# Reading a minibinder's interface with an actinomycete toxin

## The starting design

Our target is a toxin from Actinomycetes, or possibly one domain of it, and our binder is a 94-residue minibinder. Every structure and binding effect you will meet is computed, and none is measured.

Here is the target: MRVYILPRVHKRHPELTDEDVLTAFHSVMVDARRNNETWVCIGLDSRGRNVEIVYKQIGEDVLIYHAMTPPTKKIKTELAKRRY

And here is the starting design: QNKISENTDKGNEIFEKLLKYESKAEKYRYLKESKAVLIILSGNSIMIAFKNDDILFIYQKDDGSWAFYSEEDPDVEFDLSKEVAEEFIKIAAQ

Folding the sequences together gives this model.
């Protein structure tokens, strides 16, 4: 599995490095499916920040196209709906 | 079928046709000046990334119908006819 990060992540959220995003992504225990083989999750980076991540599954690989900290209410709500 | 391409001609062609065929796509006309820089076909899903960092998705829903939306406003989706969507899949798969 390879994990790719689109440049837009850093352009929009320069406080997150690739290492921060990858650390948070690999910490994830649960995610919620959107449409279109896209997924949302919240992970923890090495500095203890909660990072929201949105990614697309491409075969065996992952493309992260959005990440930010702190997580939004929208993403938290999306993940909470997974319980059902 | 999975295909990742930096061939911007396919992404631009699909986007121009979307603007031509779908009146609701007028919301996204501003992307015409930005140009596509990446197109990803994965199954029945097309992702077009633009130079201005916007992303347009064209995909088949679980119920078999097709939709398109931008990551800038992902809660707003517009219907896309099956015939148009299948044309876009063919272009993306070339």
């Amino acid at each position: 599995m390879r994990v790719y990060i689109l440049p837009r992540v850093h352009k929009r959220h320069p406080e997150l490095t690739d290492e921060d995003v990858l650390t948070a992504f690999h910490s994830v225990m649960v995610d919620a499916r959107r449409n279109n083989e896209t997924w949302v999750c919240i992970g923890l980076d090495s500095r203890g920040r909660n990072v929201e991540i949105v990614y697309k599954q491409i075969g065996e690989d992952v493309l992260i196209y959005h990440a930010m900290t702190p997580p939004t209410k929208k993403i938290k709500t999306e993940l909470a709906k997974r319980r059902y | 079928q999975n295909k990742i391409s930096e061939n911007t001609d396919k992404g631009n062609e699909i986007f121009e046709k979307l603007l031509k065929y779908e009146s609701k796509a007028e919301k996204y006309r501003y992307l015409k000046e930005s140009k596509a820089v990446l197109i990803i076909l994965s199954g029945n899903s097309i992702m077009i990334a633009f130079k201005n960092d916007d992303i347009l998705f064209i995909y088949q829903k679980d119920d078999g119908s097709w939709a398109f939306y931008s990551e800038e406003d992902p809660d707003v989706e517009f219907d896309l006819s099956k015939e148009v969507a299948e044309e876009f899949i063919k272009i993306a798969a070339q």

The binder presents a set of strands to the toxin. Its I4 and I40 rest against target I58, its M47 against L63 and Y65, and its S45 hydrogen-bonds to N36 and K56. Along its fourth strand, I55 and F57 meet target Y65, while Y59 lies against N35 and N36. Binder D53, D54, E72 and D75 form salt bridges with the target's basic residues R8, K11, R12 and K74.

Each mutant is built on the running best, initially this design, and compared with it. Edits always refer to the binder.

## The strands and loops facing I58 and Y65

We begin with D54F/F57Y. Following these edits, the complex is predicted to be far less stable. Binder D54 has a salt bridge with target R12, which phenylalanine cannot make, and tyrosine adds a polar hydroxyl to the ring touching target Y65. Either could matter, but the mutant has no reliable placement on the target, so we cannot inspect its contacts. We keep the starting design.

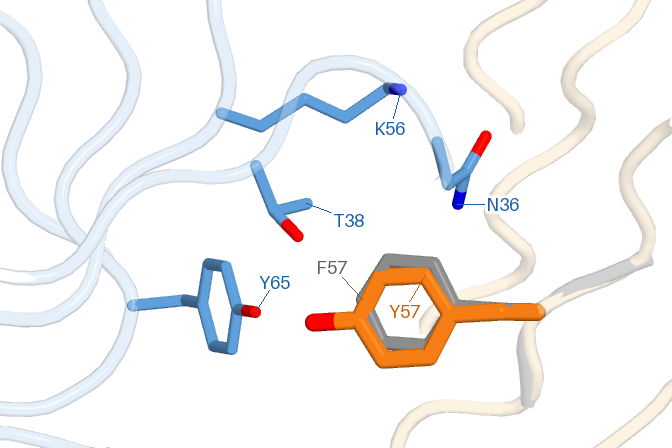
F57Y, overlaid on the earlier design's pose near target N36, T38, K56 and Y65, with the old side chain gray, the new one orange and target residues blue. Here and below, any dashes link polar atoms that lie close in one sampled model; a bond that most other predictions lack is treated as absent in the text.

Now take I40V/I48L. Basically, this pair pushes predicted binding upward. Valine on the second strand still touches target I58, and neither residue at 48 has a lasting target contact. Nearby, binder S42 gains a hydrogen bond to the backbone of target Q57, and binder I4 reaches target Y4. Perhaps the strands settle closer, though we cannot credit either edit alone. This becomes the running best.

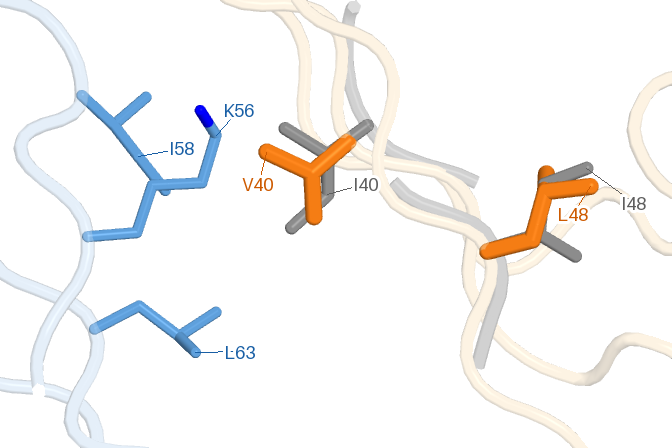
I40V/I48L with target K56, I58 and L63.

Per the model, D62A/E71D probably leaves recognition of the target intact. Both positions are in loops. Binder D62 only grazes target R33 and N35, so alanine has little to lose. The shorter acid at 71 stays against target Y65 and forms a salt bridge with R8, without any clear overall gain. We leave both edits behind.

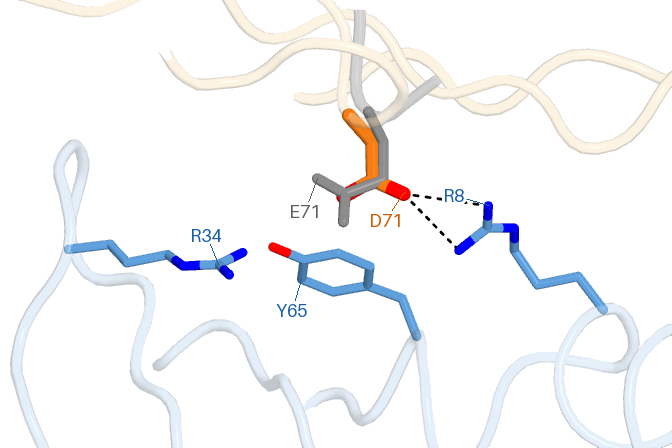
E71D with target R8, R34 and Y65.

L38R/V40T, on the second strand, is predicted to be very unfavorable for binding. Where leucine just brushes target L6 and L63, arginine leans on L6, and threonine keeps valine's contact with I58. The contacts alone don't explain the drop. My inference is that a charge and a hydroxyl are poorly suited to these greasy surroundings. The running best stands.

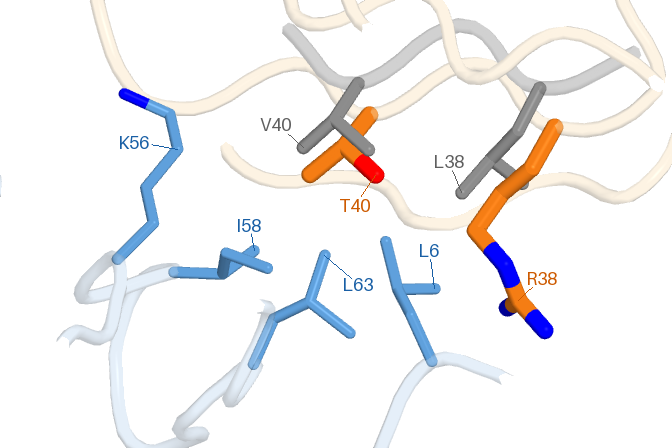
L38R/V40T with target L6, K56, I58 and L63.

We compare F57Y/E71G with the running best, and its computed binding comes out much worse. Binder F57 sits against target T38 and Y65, and E71 also touches Y65. Glycine removes that second side chain, and again no dependable pose emerges. Both mutants carrying F57Y behave this way, which suggests the hydroxyl fits badly, although it never appears alone. We drop the pair.

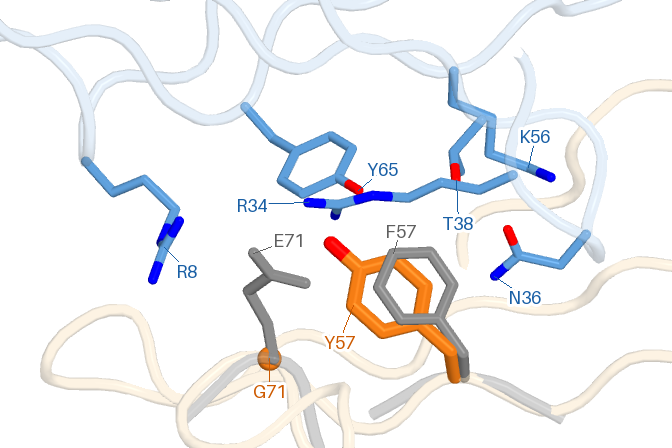
F57Y/E71G, overlaid on the earlier design's pose near target R8, N36, T38 and Y65.

## The interface rim and the positions behind it

Y69Q/F88L makes predicted binding stronger. On the fifth strand, tyrosine hydrogen-bonds to target N36, whereas glutamine barely reaches it. Position 88, in a helix, has no steady target contact either way. But binder S45 now bonds to the backbone of N36, and F57 rests against that residue too, so the target loop may be seating differently. The gain comes despite binder D62 approaching the like charge of target E37. We carry both edits forward.

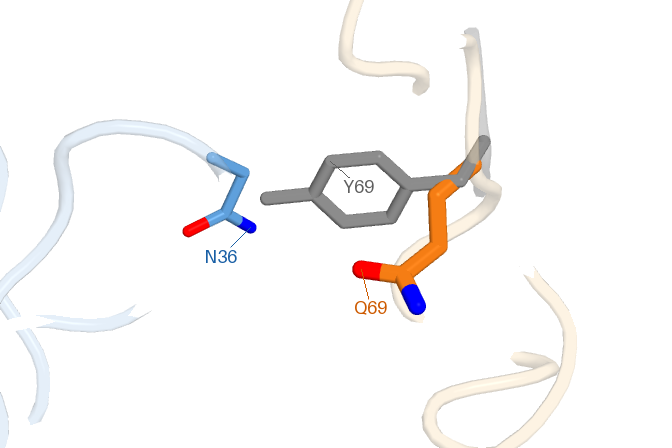
Y69Q with target N36.

Following A49H/K82S, the modelled complex is less stable. Histidine on the third strand reaches target L6, which alanine does not, while helical position 82 stays out of contact. Meanwhile, binder D53 stops packing against target K11. The larger residue may be nudging its neighbours, so a new contact need not be a net gain. We keep the running best.

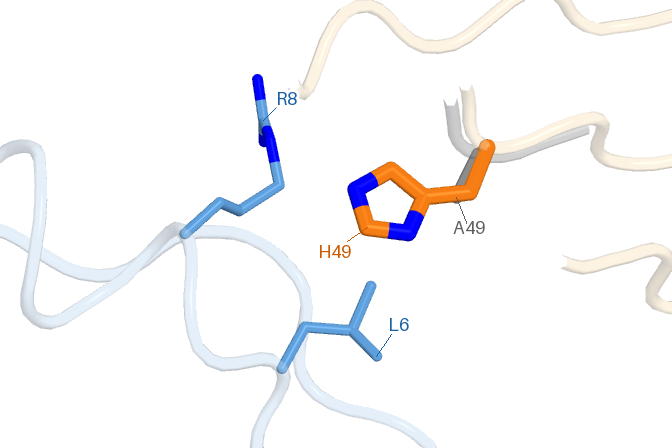
A49H with target L6 and R8.

Basically, D53K/F57G pushes predicted binding sharply downward. Lysine keeps D53's backbone hydrogen bond to target R8 and still touches K11, but the salt bridge is gone and a positive charge now faces positive charges. Glycine gives up F57's contacts with target N36, T38 and Y65. Binder E71 also trades its salt bridge with R8 for a hydrogen bond to Y65. Both edits plausibly hurt, and neither is kept.

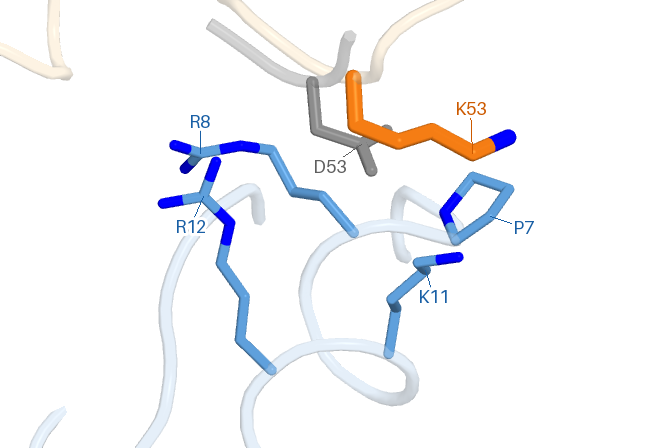
D53K with target P7, R8, K11 and R12.

Per the model, I4V/D75S probably leaves recognition about where it is. Valine on the first strand covers target I58, as isoleucine does. Serine loses the loop's salt bridge with target K74, which suggests that this pairing is dispensable, unless valine is compensating. The running best is unchanged.

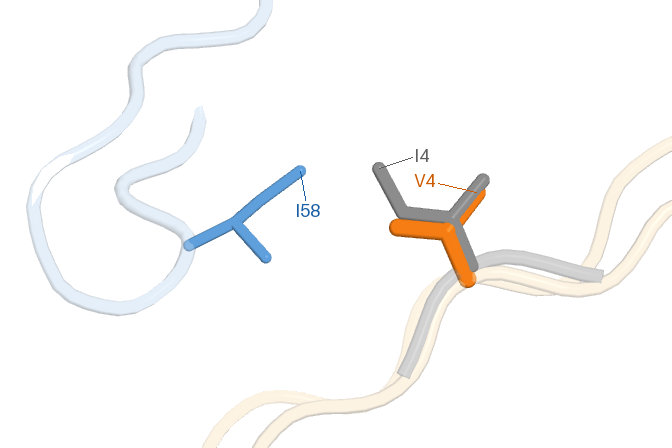
I4V with target I58.

## The surface facing N35 and N36

Y59S/E77H is unfavorable for predicted binding. Binder Y59 spans target N35 and N36, while the small serine reaches only N36. In the loop, E77's faint contact with N35 also disappears with histidine. A flat ring can lie along asparagine amides, and losing that coverage is a plausible cause. We pass over this mutant.

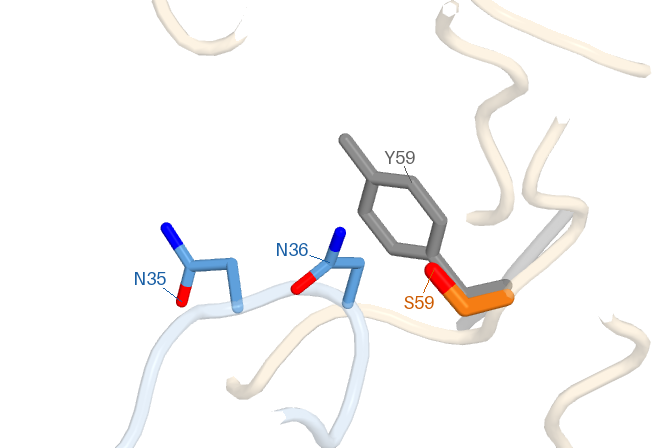
Y59S, from Y59S/E77H, with target N35 and N36.

Set against the running best, I4Y/Y59S is predicted to bind much worse. Serine again holds only target N36, and tyrosine at binder position 4 scarcely meets target I58. Since this drop exceeds the previous one with the same serine, I4Y seems more costly than E77H. A branched aliphatic residue probably fits I58 better than a ring does. Neither edit is kept.

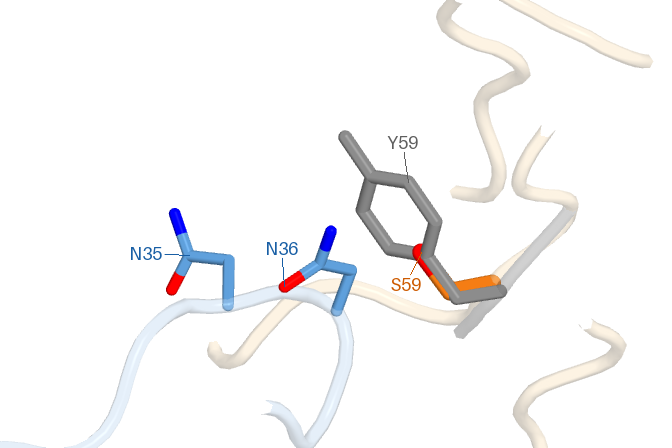
Y59S, from I4Y/Y59S, with target N35 and N36.

V40Y/Y59M makes computed binding far weaker. Tyrosine at 40 keeps valine's contacts with target K56 and I58, while methionine holds N36 but loses N35. Binder I39 picks up target L6, yet S42 and S45 lose their hydrogen bonds to the target backbone, and S45 leaves E37. The bulk at 40 may be prying the strands away, on top of the loss at 59. The running best stays.

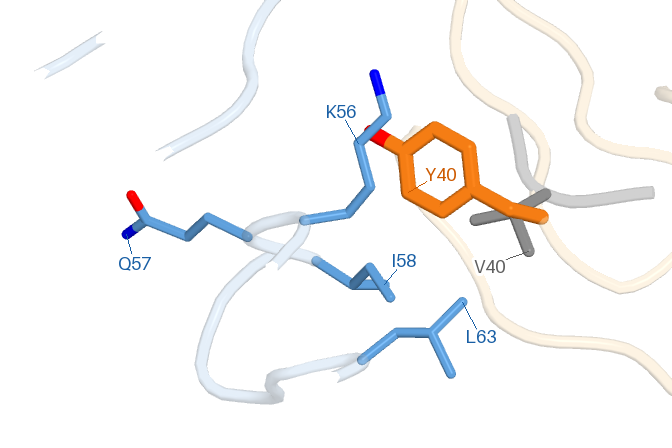
V40Y with target K56, Q57, I58 and L63.

Following S45E/Y59E, the predicted complex is much less stable. Glutamate at 45 makes a salt bridge with target K56, but gives up serine's bond to the N36 backbone and its contact with E37. Glutamate at 59 hydrogen-bonds to N36 and leaves N35. Binder F57 shifts from target N36 and T38 toward K56, and V40 loses K56. The new polar pairs apparently cannot pay for the disturbed packing, so we discard them.

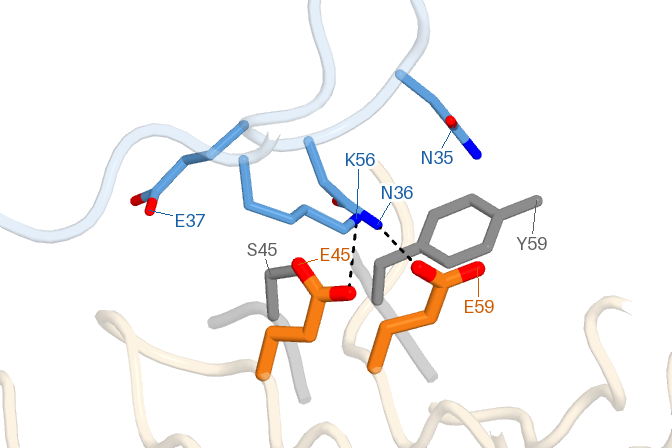
S45E/Y59E with target N35, N36, E37 and K56.

Basically, Y59K/E72L sends predicted binding a long way down. Flexible lysine only skims target N35 and N36, and leucine gives up the loop's salt bridges with target R8 and R12. Binder S45 loses its hold on the N36 backbone and E37, and F57 slips off N36. With two regions weakened together, we cannot divide the blame. We stay with the running best.

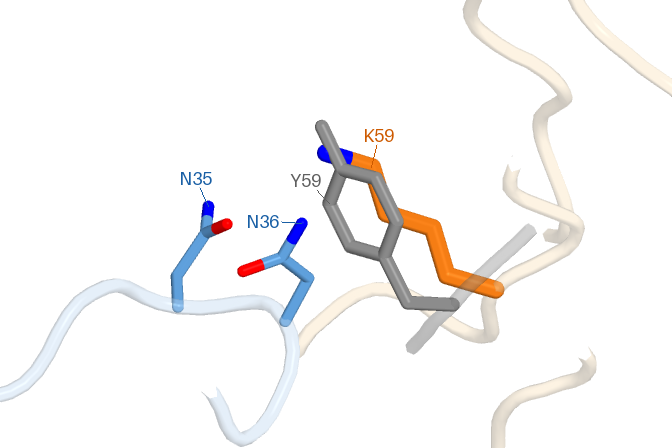
Y59K with target N35 and N36.

Per the model, Y59F/D79P probably enhances recognition of the target. Phenylalanine still spans target N35 and N36, so that packing needs no hydroxyl. Loop position 79 makes no steady target contact before or after. Binder Q69 now hydrogen-bonds to N36, and E77 to N35. Removing the hydroxyl may make room for them, or proline may steady the loop. Both edits enter the running best.

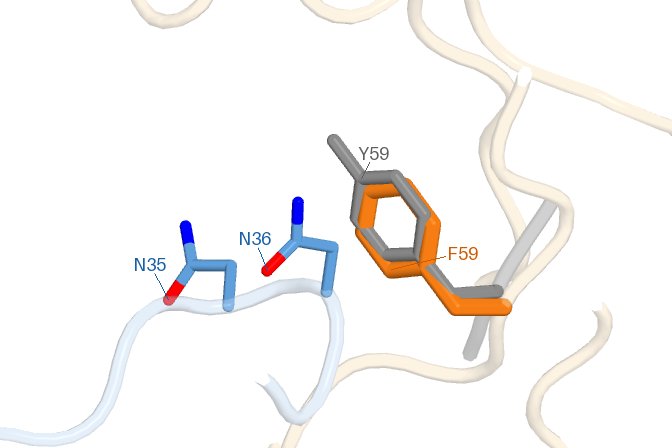
Y59F with target N35 and N36.

F59H/E77V is predicted to be strongly unfavorable for binding. Histidine touches target N36 and bonds to the backbone of N35, but loses phenylalanine's packing on N35. Valine cannot keep E77's hydrogen bond to that residue. Binder Q69 also lets go of N36, E71 loses its salt bridge with target R8, and P74 leaves target K74. A smaller, polar ring seems a poor substitute, though valine may share the cost. We keep neither.

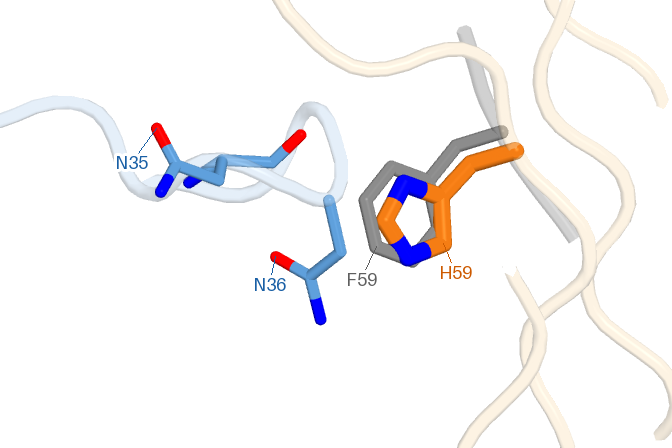
F59H with target N35 and N36.

We put L38I/F59M beside the running best, and its modelled binding is far worse. Isoleucine keeps only a glancing contact with target L6, losing the one with L63. Methionine once more reaches N36 without N35. The hydrogen bonds from binder S45 and Q69 to N36 disappear, as does P74's contact with target K74. Both methionine mutants suggest that hydrophobicity alone is insufficient at 59. These edits are dropped.

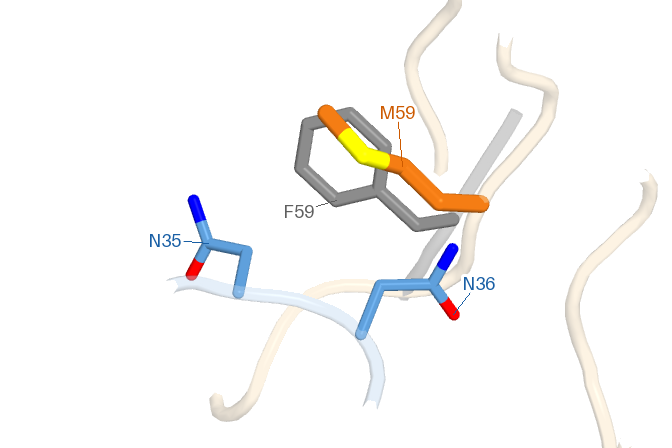
F59M with target N35 and N36.

## The whole interface

The best design overall carries I40V/I48L/Y59F/Y69Q/D79P/F88L. It is predicted to bind far better than the start, with a confidently modelled interface.

Here is its sequence: QNKISENTDKGNEIFEKLLKYESKAEKYRYLKESKAVLIVLSGNSIMLAFKNDDILFIFQKDDGSWAFQSEEDPDVEFPLSKEVAEELIKIAAQ

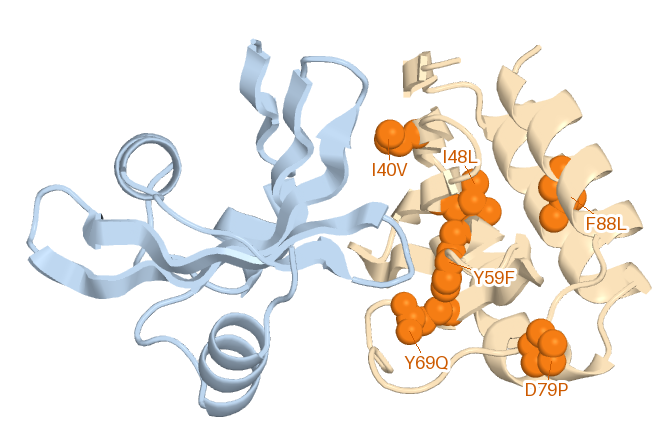
The whole final complex, with the target pale blue, the binder pale orange and side chains that differ from the start as orange spheres.

So what does this target want? Because the edits come in pairs, we are inferring each position's preference. The predictions favor two aromatic anchors on the binder's fourth strand: phenylalanine at 57, against target N36, T38 and Y65, and a six-membered ring at 59, against N35 and N36, with phenylalanine in the best design. Around them, binder S45, Q69 and E77 supply hydrogen bonds to those asparagines.

Near target I58, the predictions favor modest aliphatic residues, with isoleucine or valine at binder position 4 and valine at 40, alongside S42's bond to the Q57 backbone. Binder M47 and I55 cover target Y65. Facing target R8, K11 and R12, they favor keeping acids at binder positions 53, 54, 71 and 72, while the acid at 75 looks optional.

They argue against tyrosine or glycine at 57, small, flexible or charged residues at 59, bulky rings at 4 and 40, glutamate at 45, and charged or polar residues at 38 and 40. Above all, they favor side chains that preserve the surrounding packing and hydrogen bonds over ones that add a single contact at their neighbours' expense.